Biochemist: Here is the target, an ACB domain-containing protein from Protostomia: MNTNEGMQKDIILGVNAIRTNRHEQFERAAEAVKALTKRPTDDELLELYALFKQATLGDNNTSKPGMLDLKGKVKWEAWNKKKGTSQEVAKQAYIDYVNQLIEKYK

And here is the starting binder, a nanobody: QLQLVESGGGLVQAGGSMRLSCAASGSLIGYWVGWHRQAPGKQRELVAAIYGGETGYDDSVKGRFTISRDNTKNTVYLQMNSLKVEDTAVYYCARYDLSKNGKAYWGQGTQVTVSS

Backbone model:
Amino acid sequence: MNTNEGMQKDIILGVNAIRTNRHEQFERAAEAVKALTKRPTDDELLELYALFKQATLGDNNTSKPGMLDLKGKVKWEAWNKKKGTSQEVAKQAYIDYVNQLIEKYK
Amino acid sequence: QLQLVESGGGLVQAGGSMRLSCAASGSLIGYWVGWHRQAPGKQRELVAAIYGGETGYDDSVKGRFTISRDNTKNTVYLQMNSLKVEDTAVYYCARYDLSKNGKAYWGQGTQVTVSS
């Protein structure tokens, strides 16, 4: 019994450590993108936005913006396309994408 | 390259009606399409939009203007009724791809002049 409980506890502790480390990497990536020396394209900025929203809030469950709110509709659609992606997967995708952009804009 | 051509503009008396057309060289299905206008000395403003089965209007034209789409002709229309002198402007249609960064394709515009 102690061996099974110890193994379950170790699994839970291991999963939590991975999530904590990913969250710290995610926050560092968000800060690093602010330090880019060149401005990313509008498409790159939109992908950053969509991944960030999926990573921090999960699936888009907000109401569609008004028909005349073009910028709002574009951002809403980009986030909505991430629906079904878990927050942990979205955090990792964001980190990976920021790293790509940092390399592109060195 | 997608091309948009507006037509149907001209001179009309206040209280009159006019229908604008925006003919596209490609499909408008799945795109947000808007009618904008620019009066002399003013900024371009969005007055009507259509996306999927939904439409929307600026308060200044609500109840007077109707946007519609004929997908078989790749054409979007703006029916303008009860025209006012304040509606005098160059009218532009634009197509936006909401699945990307709303990259816009614009027509060259058609002049609408409403005389009192």

Numbering each chain sequentially, what does the site look like?

Structural biologist: The target offers Met67 and Leu68 on a loop, plus helical residues including Asp43, Leu46, Leu70, Lys73, Val74, Glu77 and Lys81. All structures and binding outcomes here are computed predictions, not measurements.

Biochemist: Does G56R+D58S increase binding, decrease it or leave it unchanged?

Structural biologist: It decreases predicted binding. Binder Gly56 and Asp58 only graze the target loop, and the candidate has no reliable pose. Arginine may crowd that loop, but neither swap is isolated.

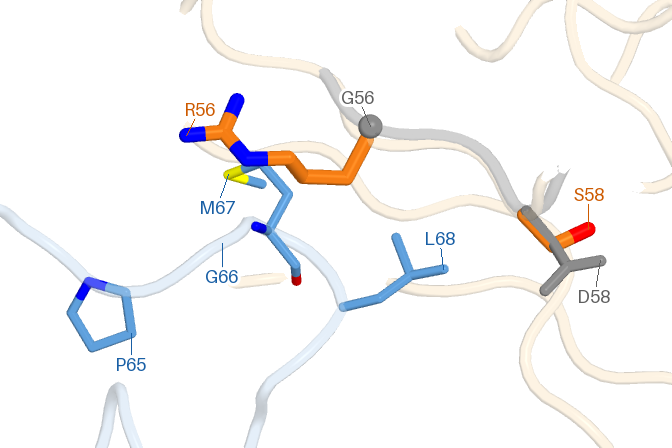
G56R+D58S overlaid on the baseline pose near target Pro65 to Leu68, with old side chains gray, new ones orange and target residues blue. Here and below, any dashes link polar atoms that lie close in one sampled model; the text counts only contacts that most of the models share.

Biochemist: Is the binder less sticky with W32E+G56W?

Structural biologist: Yes, less sticky in the prediction. Binder Trp32 hydrogen-bonds to the target's Met67 backbone and rests against Leu70 and Lys73. The new arrangement is uncertain, but glutamate probably cannot replace that ring's packing.

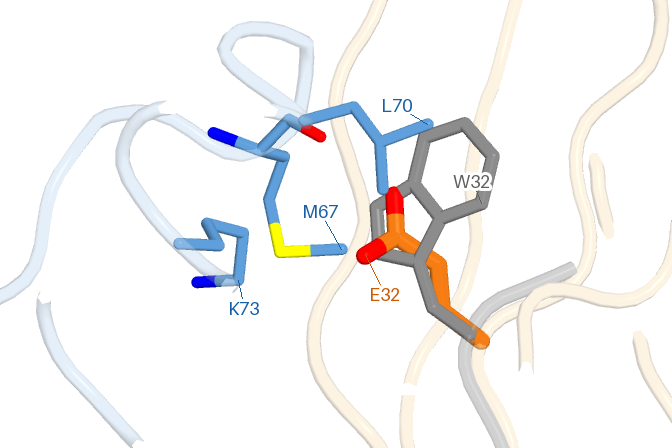
W32E overlaid on the baseline pose, with target Met67, Leu70 and Lys73.

Biochemist: What is the net effect of W32S+Y51R+Y96R?

Structural biologist: A predicted loss, with no dependable placement. The swaps remove aromatic rings covering target Met67, Leu70 and Lys73, and Arg51 might also repel that lysine.

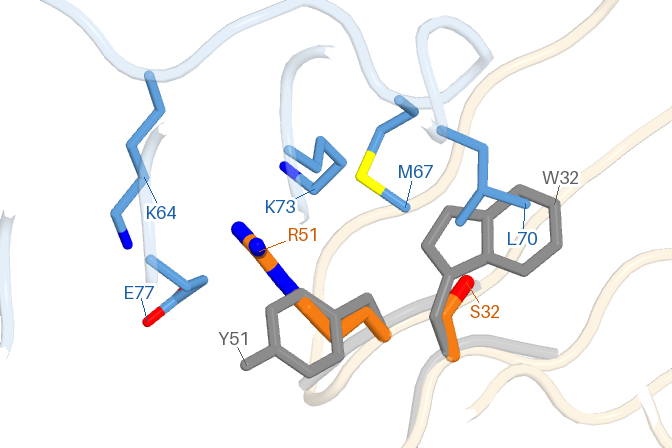
W32S+Y51R overlaid on the baseline pose, with target Met67, Leu70 and Lys73.

Biochemist: How would you classify A49I+L98M?

Structural biologist: Modelled binding decreases. Binder Ala49 sits against target Met67, and binder Leu98 against target Lys73. Both stay hydrophobic, so shape may matter, though the candidate's geometry is unresolved.

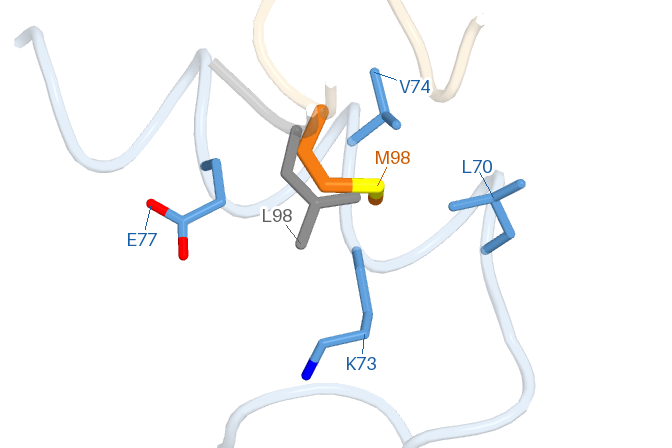
L98M overlaid on the baseline pose, with target Lys73 and Val74.

Biochemist: Does Y51F+Y96R make it less sticky?

Structural biologist: Yes, by prediction, and its position is uncertain. Binder residue 51 loses its hydroxyl near target Lys73, while residue 96 brings charge to hydrophobic target Leu70. Either could hurt.

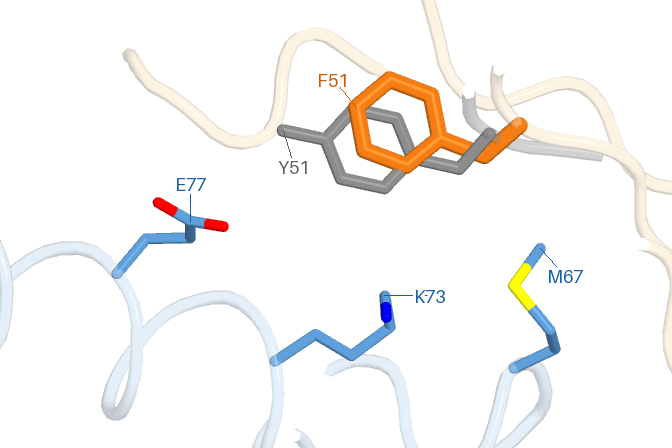
Y51F with target Met67, Lys73 and Glu77.

Biochemist: What does Y51E+N101G do overall?

Structural biologist: It gives a predicted gain and becomes the baseline. Binder Glu51 keeps tyrosine's contact with target Met67 and turns packing against Lys73 into a salt bridge. Gly101 gives up asparagine's packing against target Asp42, Asp43 and Leu46. The charge pairing plausibly helps, though the swaps come together.

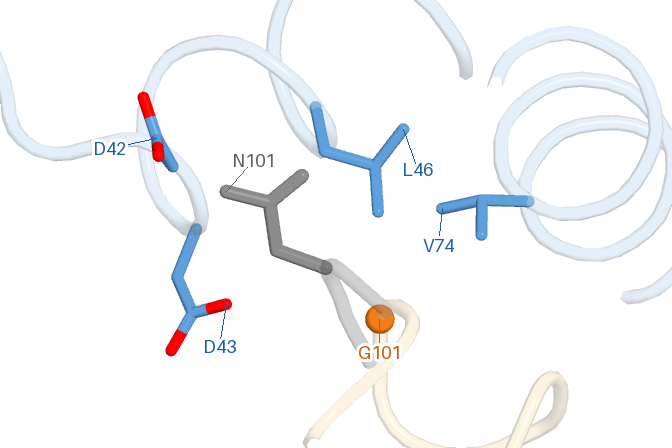
N101G with target Asp42, Asp43 and Leu46.

Biochemist: Is binding higher, lower or unchanged with I50E+G101K?

Structural biologist: Far lower, as modelled, with no trustworthy pose. Binder Ile50 only brushes target Met67, as Gly101 does target Asp43, Leu46 and Val74. Such light contacts don't explain the drop.

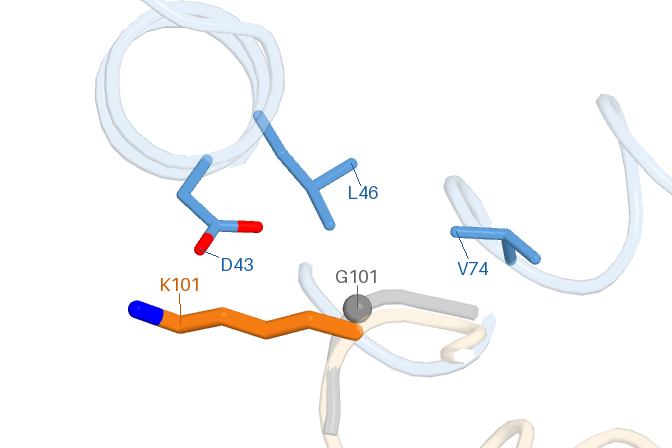
G101K with target Asp43, Leu46 and Val74.

Biochemist: Does Y96V+S99H cost any stickiness?

Structural biologist: No, it is predicted to be stickier, and both swaps carry forward. Binder Val96 still meets target Leu70. His99 keeps serine's backbone hydrogen bond to target Lys81 and adds packing and a hydrogen bond with Glu77, which may contribute.

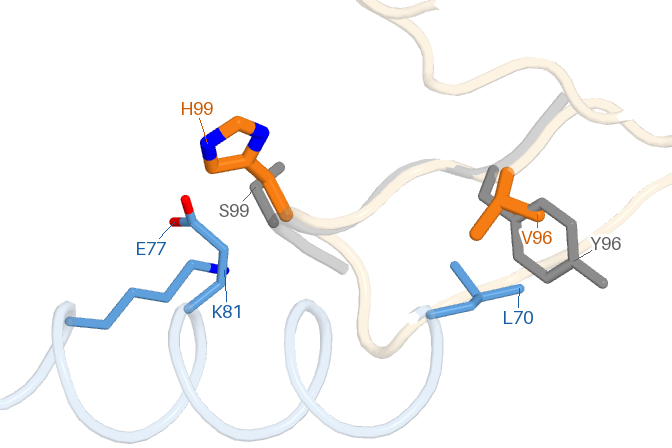
Y96V+S99H with target Leu70, Glu77 and Lys81.

Biochemist: What is the net result of E54V+D58M?

Structural biologist: A large predicted loss. Binder residue 54 still lies against target Met67, and 58 still skims target Leu68, so contacts don't explain it. Losing negative charge near a lysine-rich surface might.

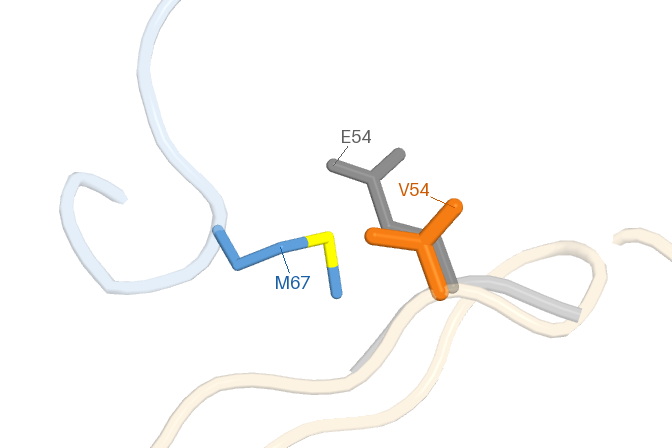
E54V with target Met67.

Biochemist: Which way does G56A+H99G+G101I move binding?

Structural biologist: Sharply down, in the prediction. Binder Ala56 gains packing with the target loop, and Leu98 with target Glu77, while Ile101 makes little contact. Gly99, however, loses the hydrogen bonds to target Glu77 and Lys81, which may outweigh those gains.

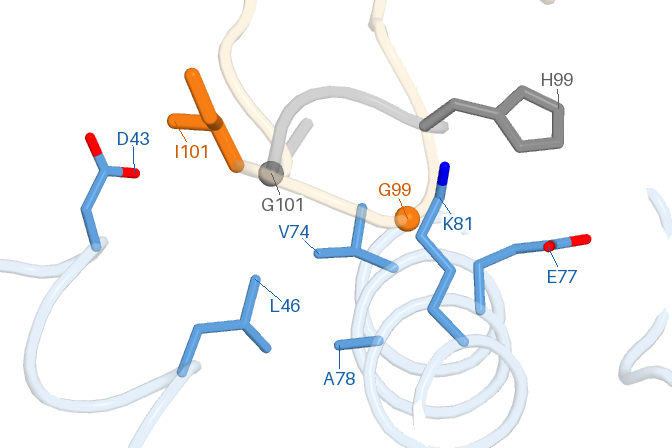
H99G+G101I with target Asp43, Leu46, Glu77 and Lys81.

Biochemist: Is Y57F+L98P+G101L less sticky?

Structural biologist: Yes, much less, as computed. Binder Phe57 stays peripheral, and Leu101 gains contacts, including target Leu46 and Val74. But Pro98 loses leucine's packing against target Lys73 and Val74, while binder Trp32 leaves Lys73 and His99 leaves target Glu77. Proline may distort the binder's CDR3 loop.

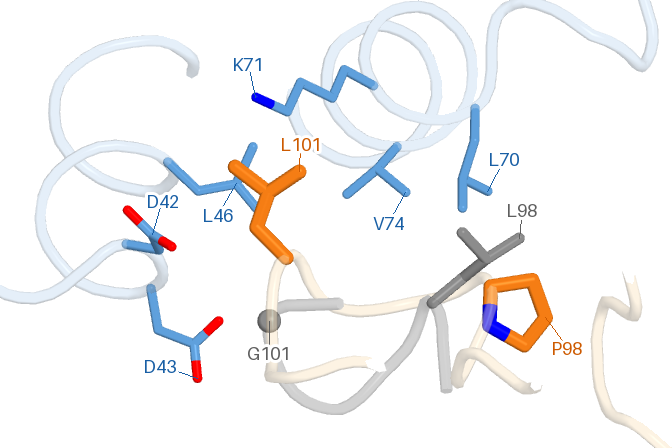
L98P+G101L near target Leu46, Leu70 and Val74, with the old binder overlaid on the new pose.

Biochemist: On balance, what comes of W32R+L98Q+H99S?

Structural biologist: A large predicted loss, without a clear pose. Binder Trp32 and Leu98 cover target Leu70, Lys73 and Val74, and polar replacements probably suit that surface poorly. The histidine that bonds to target Glu77 also goes.

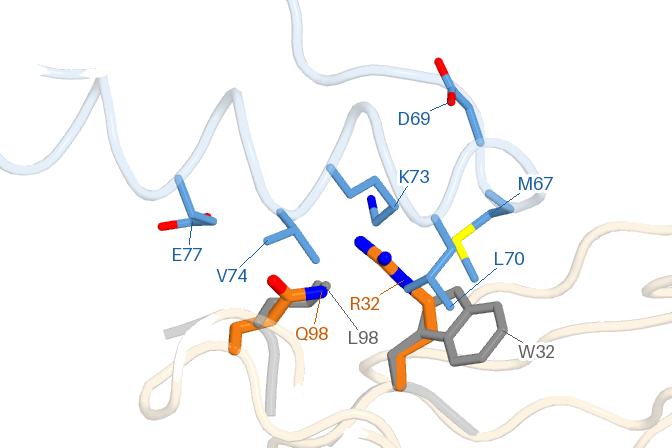
W32R+L98Q overlaid on the baseline pose, with target Leu70, Lys73 and Val74.

Biochemist: How do you classify W32Y+H99S+G101N?

Structural biologist: Predicted binding increases, making this the baseline. Binder Tyr32 keeps tryptophan's contacts and adds packing against target Met67. The restored Ser99 retains the backbone bond to target Lys81 but gives up Glu77, and the restored Asn101 meets target Leu46. Tyrosine may fit better, though its share isn't isolated.

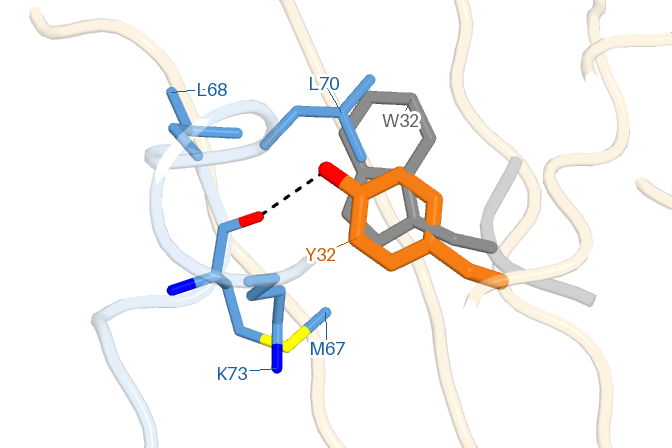
W32Y with target Met67, Leu70 and Lys73.

Biochemist: Does stickiness fall with Y57L+G102L?

Structural biologist: Yes, steeply, in the prediction. Binder Tyr57 and Gly102 scarcely reach target Leu68 and Val74, respectively. With the candidate not reliably placed, the cause is unclear.

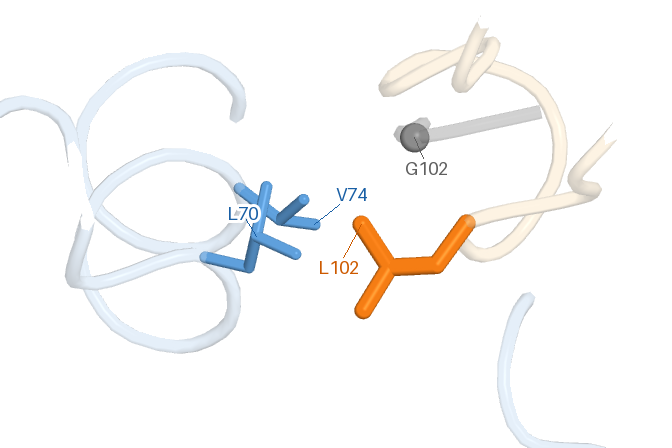
G102L with target Leu70 and Val74.

Biochemist: And the net effect of Y32F+E54F?

Structural biologist: A large computed loss, with uncertain geometry. Binder Phe32 lacks the hydroxyl for bonding to the target's Met67 backbone, and Phe54 replaces an acid beside that methionine with a bulky ring. Either could be responsible.

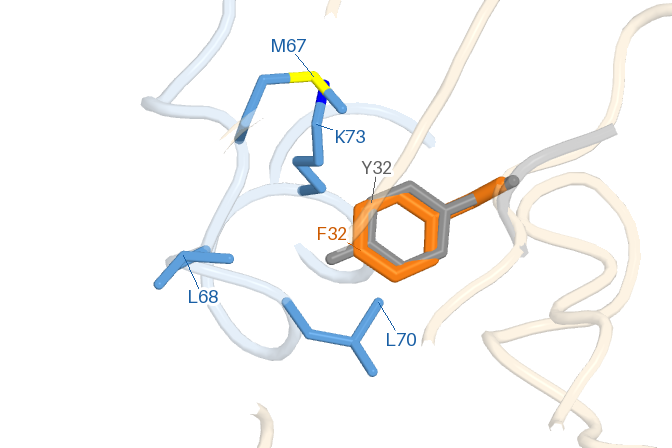
Y32F overlaid on the baseline pose, with target Met67, Leu70 and Lys73.

Biochemist: Does V96Y+N101I+G102L raise, lower or preserve binding?

Structural biologist: It lowers predicted binding greatly. Binder Tyr96 keeps target Leu70, Ile101 trades target Leu46 for Asp43, and Leu102 presses against target Val74. Binder Glu51 loses contact with target Met67, so the added bulk may shift the fit.

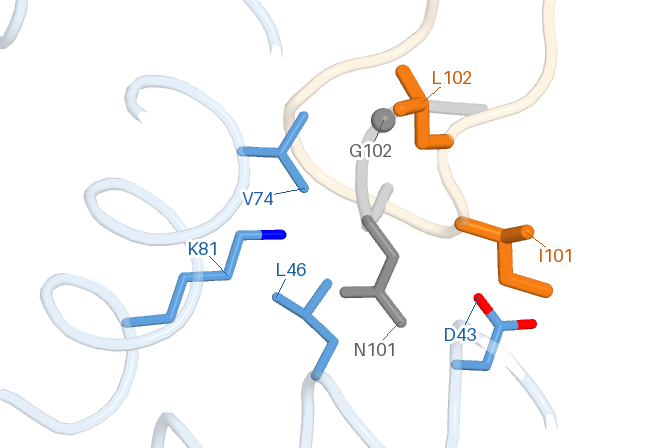
N101I+G102L with target Asp43, Leu46 and Val74.

Biochemist: Is T55I+Y57F+V96W any less sticky?

Structural biologist: No, about equally sticky as modelled, so the baseline stays. Binder residues 55 and 57 remain at the fringe of the target loop. Trp96 covers target Leu70 as valine does, although binder Leu98 loses its packing against target Val74.

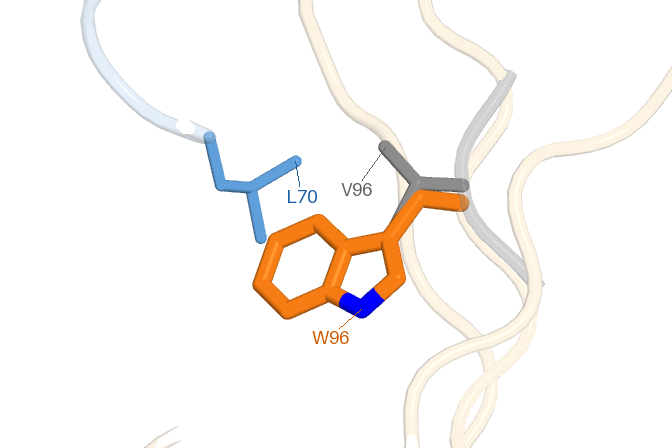
V96W with target Leu70.

Biochemist: What is the overall effect of Y32I+L98K+G102D?

Structural biologist: A large predicted loss, with no settled pose. Binder Ile32 cannot supply tyrosine's hydrogen bond, Lys98 may repel target Lys73, and Asp102 would bring charge near hydrophobic target Val74.

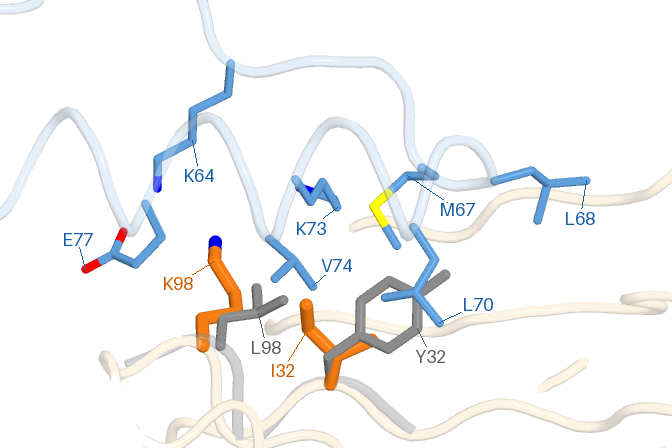
Y32I+L98K overlaid on the baseline pose, with target Met67, Lys73 and Val74.

Biochemist: How does binding respond to T55F+L98H?

Structural biologist: It is predicted to fall sharply, and the placement is doubtful. Binder Thr55 only grazes target Met67, whereas Leu98 nestles against target Lys73 and Val74. Histidine may fit there poorly, though Phe55 could contribute.

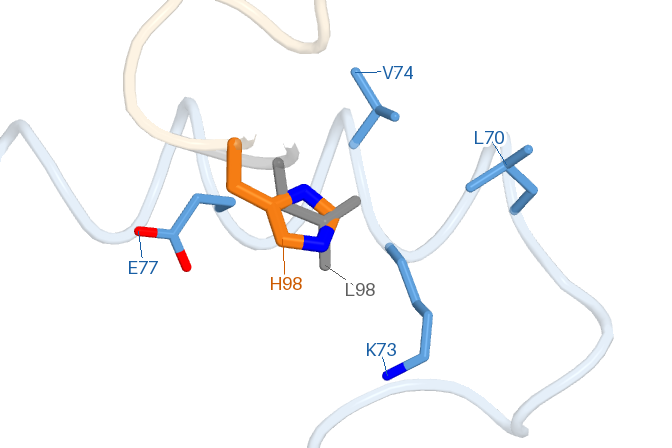
L98H overlaid on the baseline pose, with target Lys73 and Val74.

Biochemist: Which candidate ranks best overall?

Structural biologist: The one carrying W32Y+Y51E+Y96V relative to the start. Its predicted binding is far better, and its interface is confidently modelled: QLQLVESGGGLVQAGGSMRLSCAASGSLIGYYVGWHRQAPGKQRELVAAIEGGETGYDDSVKGRFTISRDNTKNTVYLQMNSLKVEDTAVYYCARVDLSKNGKAYWGQGTQVTVSS

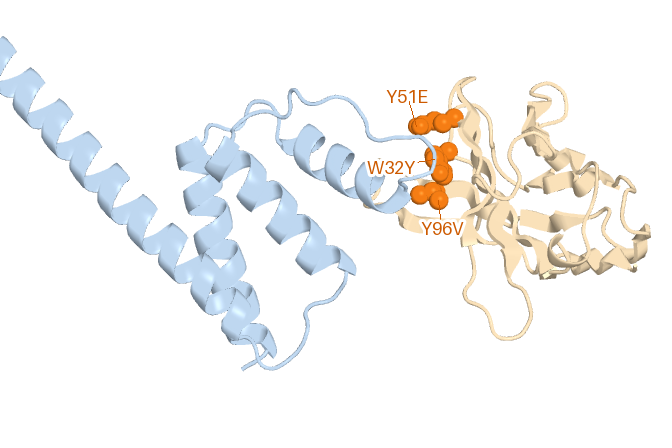
The final complex, with the target pale blue, the binder pale orange and side chains differing from the start as orange spheres.

Biochemist: So what does this target want from a binder?

Structural biologist: The predictions favor covering target Met67, Leu70 and Lys73. On the binder, that means an aromatic hydrogen-bond donor at 32, glutamate at 51 to pair with the lysine, and a hydrophobic side chain at 96, where size seems flexible. They also favor keeping binder Leu98 against target Lys73 and Val74, Glu54 beside target Met67, and a residue at 99, serine or histidine, that preserves the backbone bond to target Lys81. At the edges, binder Asn101 meets target Leu46, and the binder's own framework Leu46 meets target Leu68.

The predictions disfavor charge at binder position 32, arginine at 96, replacing Leu98 or Glu54, bulky aliphatic residues or lysine at 101, and enlarging Gly56 or Gly102. Because every candidate combines swaps, each of these preferences remains an inference.